The binder covers a patch of the ferredoxin-type protein NapF made mostly of loops, with a few helical residues alongside. Cysteines, alanines, prolines and threonines supply much of this surface, and acidic and aromatic side chains are scattered among them. The binder is a helical miniprotein of 94 residues.

Target sequence: MAAQDSTAVSRRAFLGGHDPTDVMPWTTSEIMREACTGCGACVEACPEGILHQGRGGHPVLDFSSPCTFCAACAEACPEPVFDLERDPPWTAVAVVASGCLEPQGIACRACEDACDHDALRARPMLGGRAEMRVDADACTGCGGCVPVCPTGAIQIREQEPADA

Starting binder sequence: QPLSQRSPKERELAHESELRKIYLKARRAVLMAREGGEESPRELIRRARRLKREAKRKARGLDSSIVRKNLRYIEEALREVERASRERIRRERQ

All structures and binding outcomes here are predictions, with no experimental measurements behind them. Each step makes one replacement in the parent sequence, meaning the best binder up to that point.

## Step 1: Ile66 to Met

Binder Ile66, in helix 3, rests against the target's Thr68 and Cys142, and its backbone hydrogen-bonds to target Asp116. Replacing it with Met is predicted to diminish binding sharply. The variant has no reliably modelled placement on NapF, so its contacts are unknown. A longer, more flexible chain may fit this spot less well than compact, branched Ile, which stays.

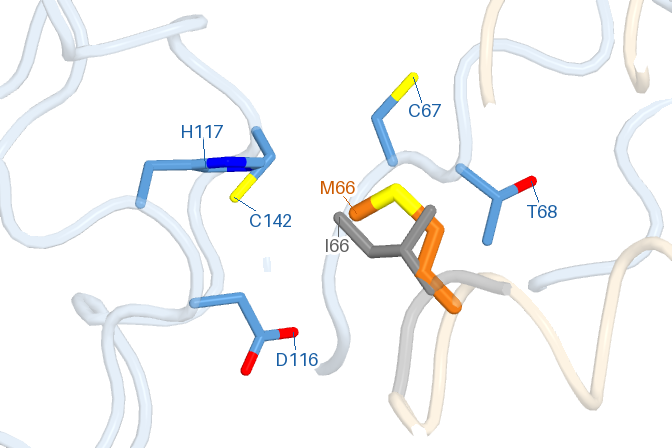
Ile66 to Met, with the old side chain in gray, the new one in orange, and target residues including Thr68, Asp116 and Cys142 in blue. Each close-up shows one of several predicted models, with close polar atoms joined by dashes; the text counts only contacts that most of the models share.

## Step 2: Arg20 to Met

In helix 1, binder Arg20 lies against Trp26, Cys70 and Ala71 of the target. With Met here, the predicted effect is strongly negative, and no dependable binding orientation emerges. Met offers a long nonpolar chain but no guanidinium group, so Arg's charge or its flat tip may matter beside the tryptophan ring. Arg20 is kept.

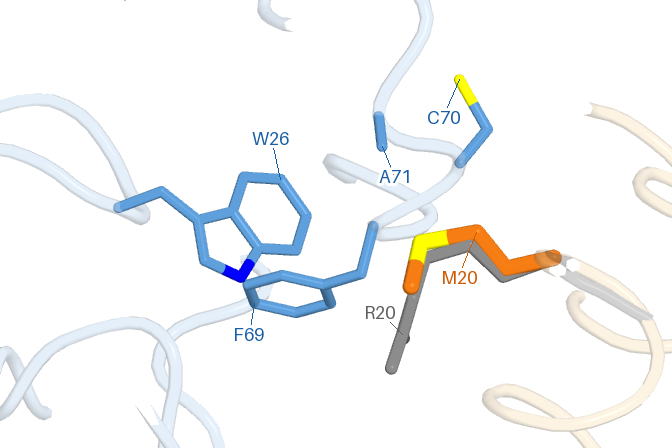
Arg20 to Met, superimposed on the parent's pose, near target Trp26, Cys70 and Ala71.

## Step 3: Glu12 to His

Glu12, in the binder's first helix, makes no consistent contact with NapF. His at this position is predicted to boost binding substantially, and the replacement enters the parent sequence.

His12 has no consistent target partner either, although binder Tyr73 now touches target Thr68. Removing a negative charge near an acidic surface may help, but the contacts alone do not explain so large a gain.

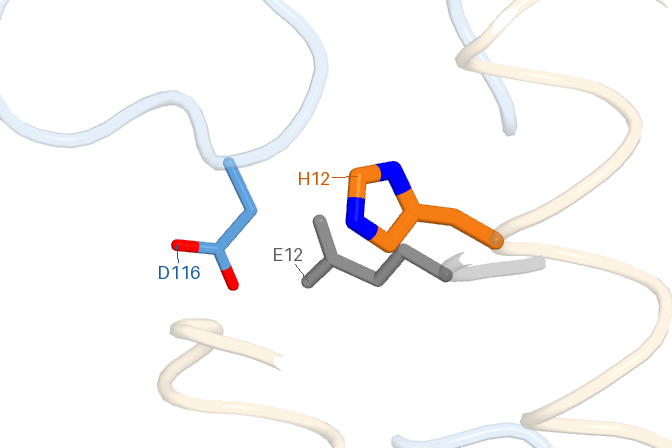
Glu12 to His, shown with target Asp116.

## Step 4: Lys9 to Tyr

Binder Lys9 sits near the start of helix 1, touching target Ala138. The Tyr replacement has a large negative predicted effect and is dropped. The modelled complex is too uncertain to show contacts. Possibly a rigid, uncharged ring suits this aspartate-bearing region less well than a flexible, positive chain.

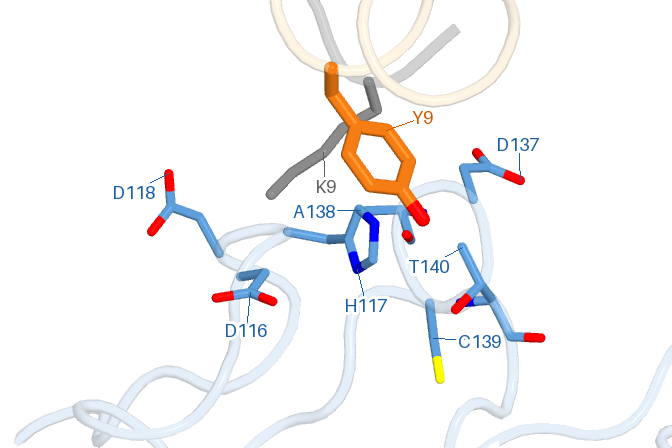
Lys9 to Tyr, overlaid on the parent's pose, with target residues including Asp137, Ala138 and Thr140.

## Step 5: Lys9 to Arg

The same Lys9, with its contact to target Ala138, now becomes Arg. Predicted binding is essentially unchanged, so the parent sequence keeps Lys.

Arg9 hydrogen-bonds to the target backbone at Trp90, Ala92 and Cys139, touches target Thr91, Ala138 and Thr140, and forms a backbone-to-backbone bond with target Asp137. A richer set of contacts need not make a better design. Together with the Tyr result, this suggests that a long, positive side chain is what counts here.

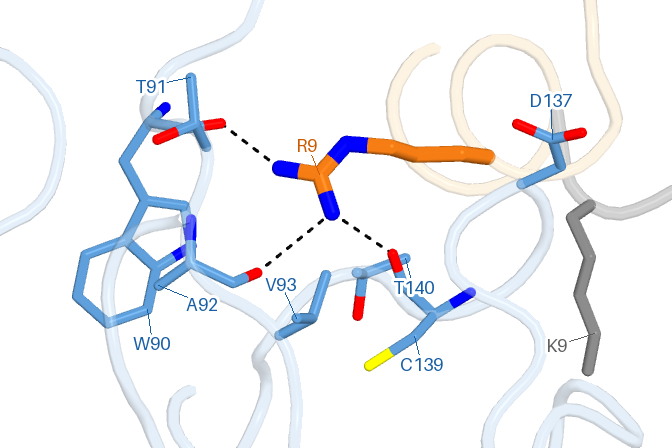
Lys9 to Arg, with the parent binder laid onto the new pose, among target residues including Trp90, Ala92, Asp137 and Cys139.

## Step 6: Tyr73 to Arg

Tyr73, in binder helix 3, lies across the target's Pro47, Glu48, Thr68 and Cys70 and hydrogen-bonds to that glutamate. Arg is predicted to diminish binding greatly, leaving no trustworthy docking arrangement. Although a positive charge could pair with the glutamate, it probably cannot make up for the broad packing face of the ring. Tyr73 remains.

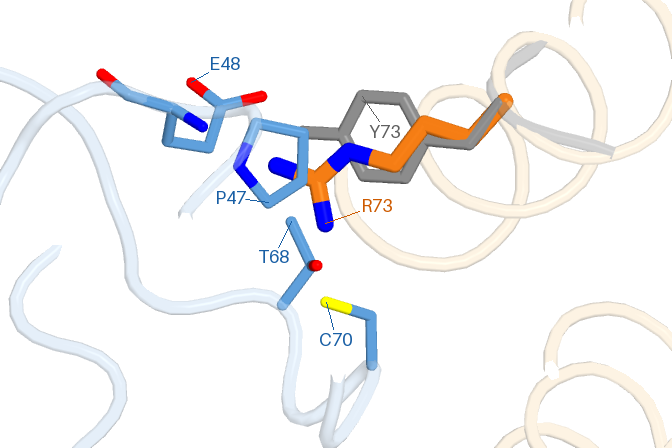
Tyr73 to Arg, placed on the parent's pose, beside target Pro47, Glu48, Thr68 and Cys70.

## Step 7: Glu16 to Tyr

Binder Glu16, one helical turn beyond His12, only grazes target His117. The predicted effect of Tyr here is strongly positive, and the parent sequence now carries both His12 and Tyr16.

The new ring settles against target Phe69 and His117 and hydrogen-bonds to the latter. Elsewhere, binder Lys9 gains a hydrogen bond to the backbone of target Ala136, and binder Tyr73 gains one to target Thr68 while binder Asn70 loses one to that residue. The likely benefit is that Tyr covers an aromatic patch that Glu leaves largely unused.

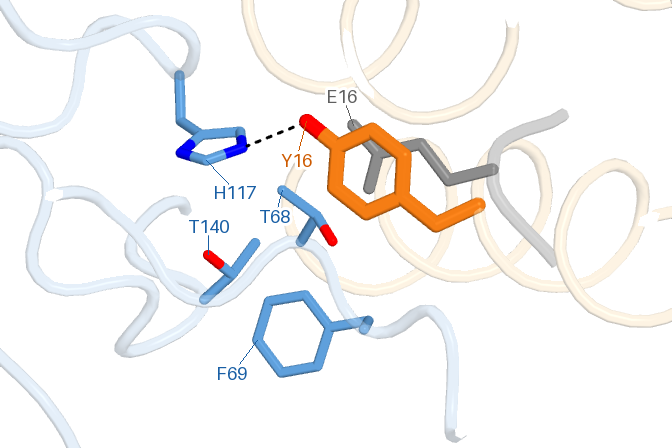
Glu16 to Tyr, with target Thr68, Phe69, His117 and Thr140.

## Step 8: Arg20 to Leu

Binder Arg20 still contacts target Trp26, Cys70 and Ala71 in this parent sequence. Exchanging it for Leu is predicted to diminish binding severely, so Arg stays. No convincing bound arrangement is found. Since Leu and Met both fare badly, hydrophobic bulk alone seems insufficient at this position.

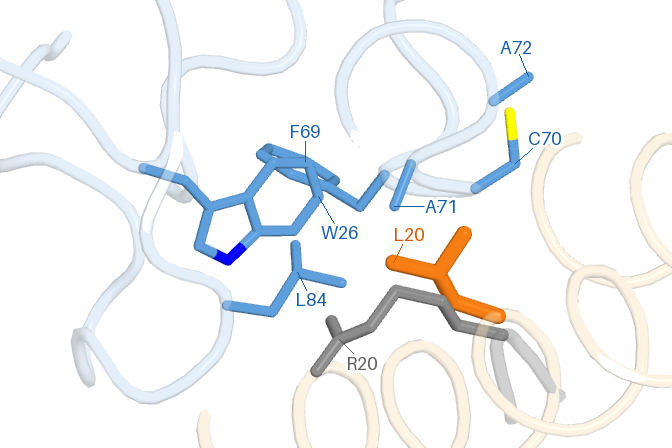
Arg20 to Leu, superimposed on the parent's pose, with target residues including Trp26, Cys70 and Ala71.

## Step 9: Ile66 to Asn

Binder Ile66 now nestles against target Pro66, Thr68 and Cys142, with its backbone bond to target Asp116 intact. For Asn, the predicted effect is negative, and Ile is retained.

Asn66 touches target Thr68 and hydrogen-bonds to its backbone but gives up the other partners. Binder Ser64 and Ser65 also lose hydrogen bonds to target Asp116, and binder Lys69 loses contact with target Pro66. A polar amide appears to be a poor substitute for nonpolar packing that may also position its neighbors.

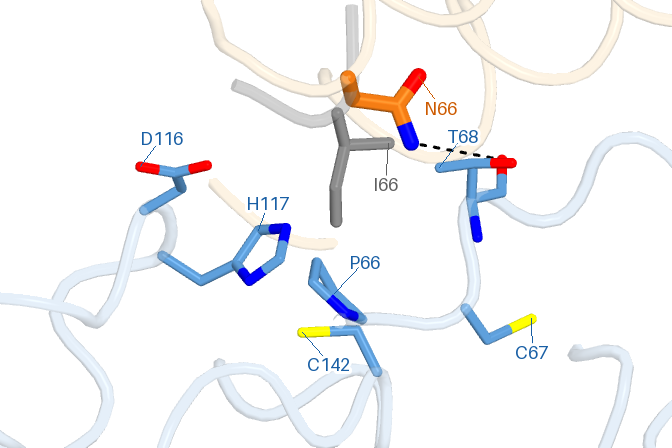
Ile66 to Asn, with target residues including Pro66, Thr68, Asp116 and Cys142.

## Step 10: Pro8 to Ala

At the beginning of binder helix 1, Pro8 leans on target Ala138. Ala has a roughly neutral predicted effect and is not carried forward. It makes the same contact, which suggests that the proline ring is not essential here.

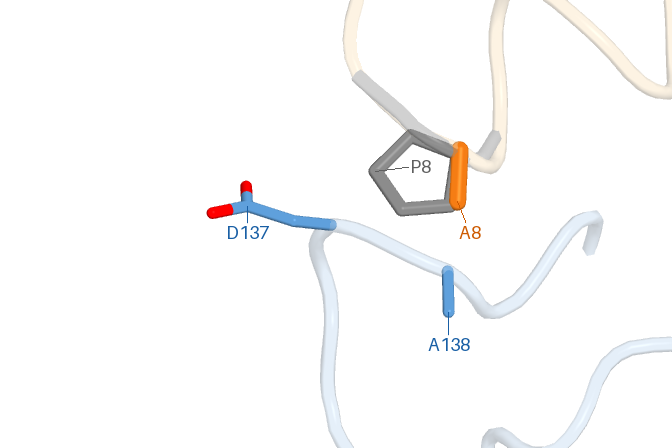
Pro8 to Ala, next to target Asp137 and Ala138.

## Step 11: Ser7 to Lys

Binder Ser7, in the loop before helix 1, just brushes target Asp137. Putting Lys here leaves predicted binding about the same, and Ser stays.

Lys7 contacts that aspartate and forms a salt bridge with it. Binder Pro8 also reaches it, while binder Lys9 loses contact with target Thr140. These shifts may cancel, or a salt bridge at the rim may be worth little in competition with water.

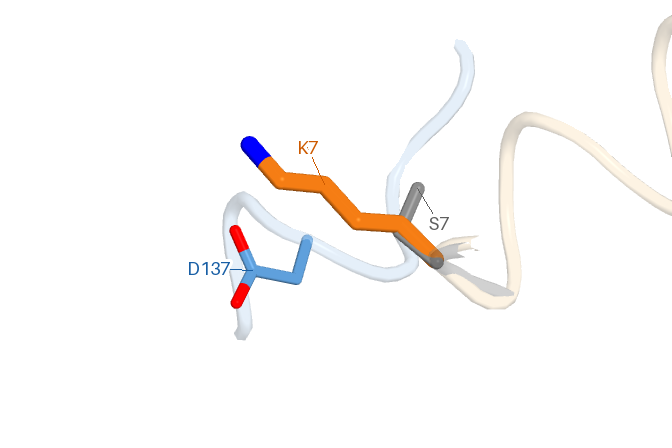
Ser7 to Lys, alongside target Asp137.

## Step 12: Leu24 to Trp

Leu24, farther along binder helix 1, meets Ala71 and Glu75 of the target. Trp is predicted to diminish binding, so the parent sequence keeps Leu.

Trp24 touches target Ala72 and Glu75 and hydrogen-bonds to the backbone of target Cys70. However, binder Arg20 loses target Trp26, and binder Arg27 loses both its contact with target Ala72 and its salt bridge to target Glu75. The bulky indole probably makes room for itself at the arginines' expense.

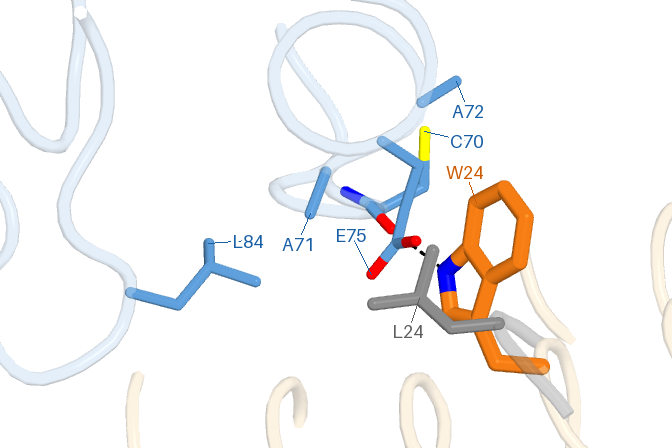
Leu24 to Trp, with target residues including Cys70, Ala71, Ala72 and Glu75.

## Step 13: Lys69 to Tyr

In helix 3, binder Lys69 runs along target Glu48, Pro66 and Thr68, forming a salt bridge with the glutamate. The predicted effect of Tyr is strongly negative, and the replacement is set aside.

Tyr69 still touches target Pro66 and Thr68 but no longer engages the glutamate, and binder Ser64 loses its hydrogen bond to target Asp116. Because much of the packing survives, the missing charge pair is the likeliest cause.

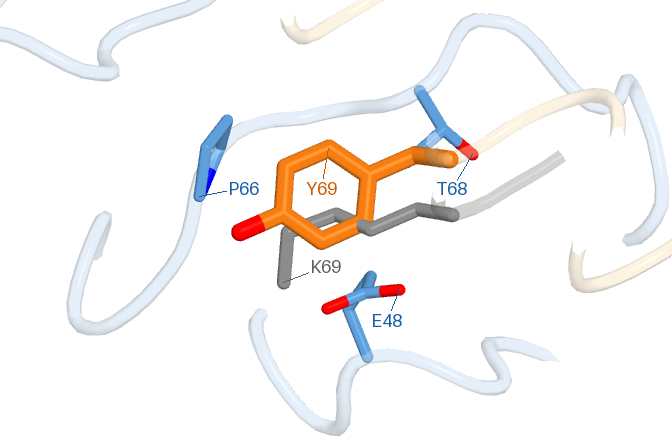
Lys69 to Tyr, near target Glu48, Pro66 and Thr68.

## Step 14: Ser7 to Arg

Binder Ser7, still in only glancing contact with target Asp137, is replaced with Arg. Little change in binding is predicted, and the parent sequence stands.

Arg7 rests on the aspartate without forming a salt bridge. As with Lys, binder Pro8 gains contact with target Asp137 and binder Lys9 loses target Thr140. An extra positive charge on this loop seems to offer no net benefit.

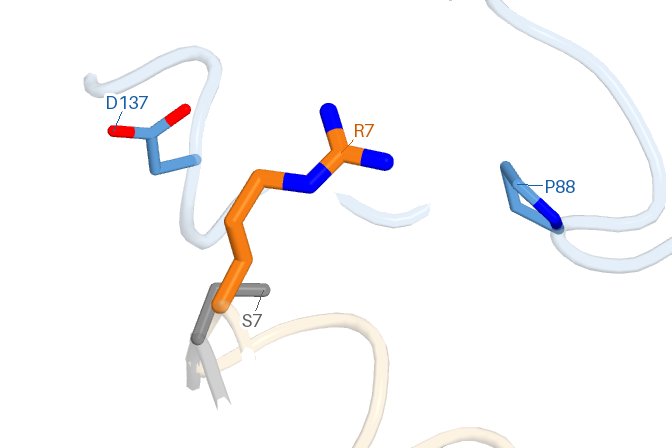
Ser7 to Arg, with target Pro88 and Asp137.

## Step 15: Tyr73 to Arg alongside Tyr16

This repeats the replacement from step 6 in a parent sequence containing Tyr16. Binder Tyr73 covers target Pro47, Glu48, Thr68 and Cys70, now hydrogen-bonding to both the glutamate and the threonine. Arg is predicted to diminish binding, though less drastically than before, and Tyr is kept.

Arg73 touches target Pro47, forms a salt bridge with target Glu48 and hydrogen-bonds to target Thr68. It lacks the ring's wider packing, and binder Arg27 loses contact with target Ala72. Aromatic coverage therefore looks more valuable here than an added charge pair.

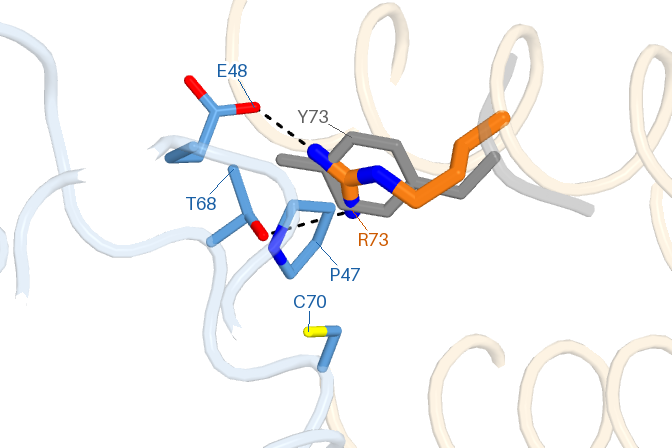
Tyr73 to Arg, with target Pro47, Glu48, Thr68 and Cys70.

## The resulting design

The best design is the one from step 7, which combines Glu12 to His with Glu16 to Tyr. It is predicted to bind far better than the starting binder, and its interface is modelled with confidence.

Final binder sequence: QPLSQRSPKERHLAHYSELRKIYLKARRAVLMAREGGEESPRELIRRARRLKREAKRKARGLDSSIVRKNLRYIEEALREVERASRERIRRERQ

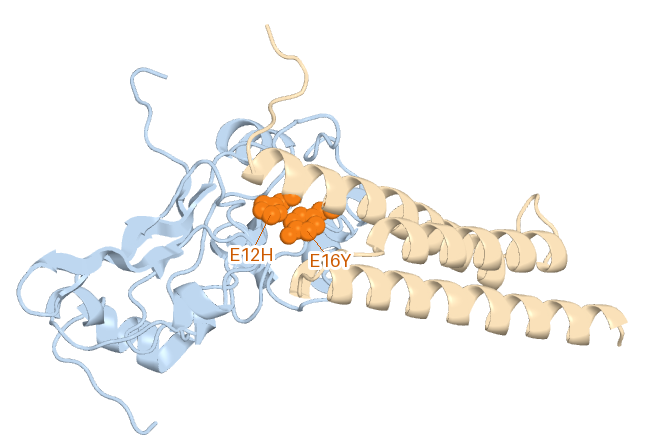
The whole final complex, with NapF in pale blue, the binder in pale orange, and binder His12 and Tyr16 as orange spheres.

## What NapF wants from a binder

On binder helix 1, the predictions favor Tyr16 against target Phe69 and His117, and His over Glu at position 12, where it also touches target His117 in the final complex. They favor Lys or Arg at binder position 9, Arg20 beside target Trp26, and a moderately sized Leu24, next to which binder Arg27 and Arg28 pair with target Glu75.

On binder helix 3, they favor branched, nonpolar Ile66, positive Lys69 opposite target Glu48, and aromatic Tyr73. Binder Ser64 and Ser65 add hydrogen bonds to target Asp116, though neither is varied here.

Binder positions 7 and 8 tolerate the replacements tried without gaining from them. The predictions argue against Glu at binder positions 12 and 16, against removing the positive side chains at 9, 20 and 69, and against replacements that gain a polar contact while sacrificing established packing, as Trp24, Asn66 and Arg73 do.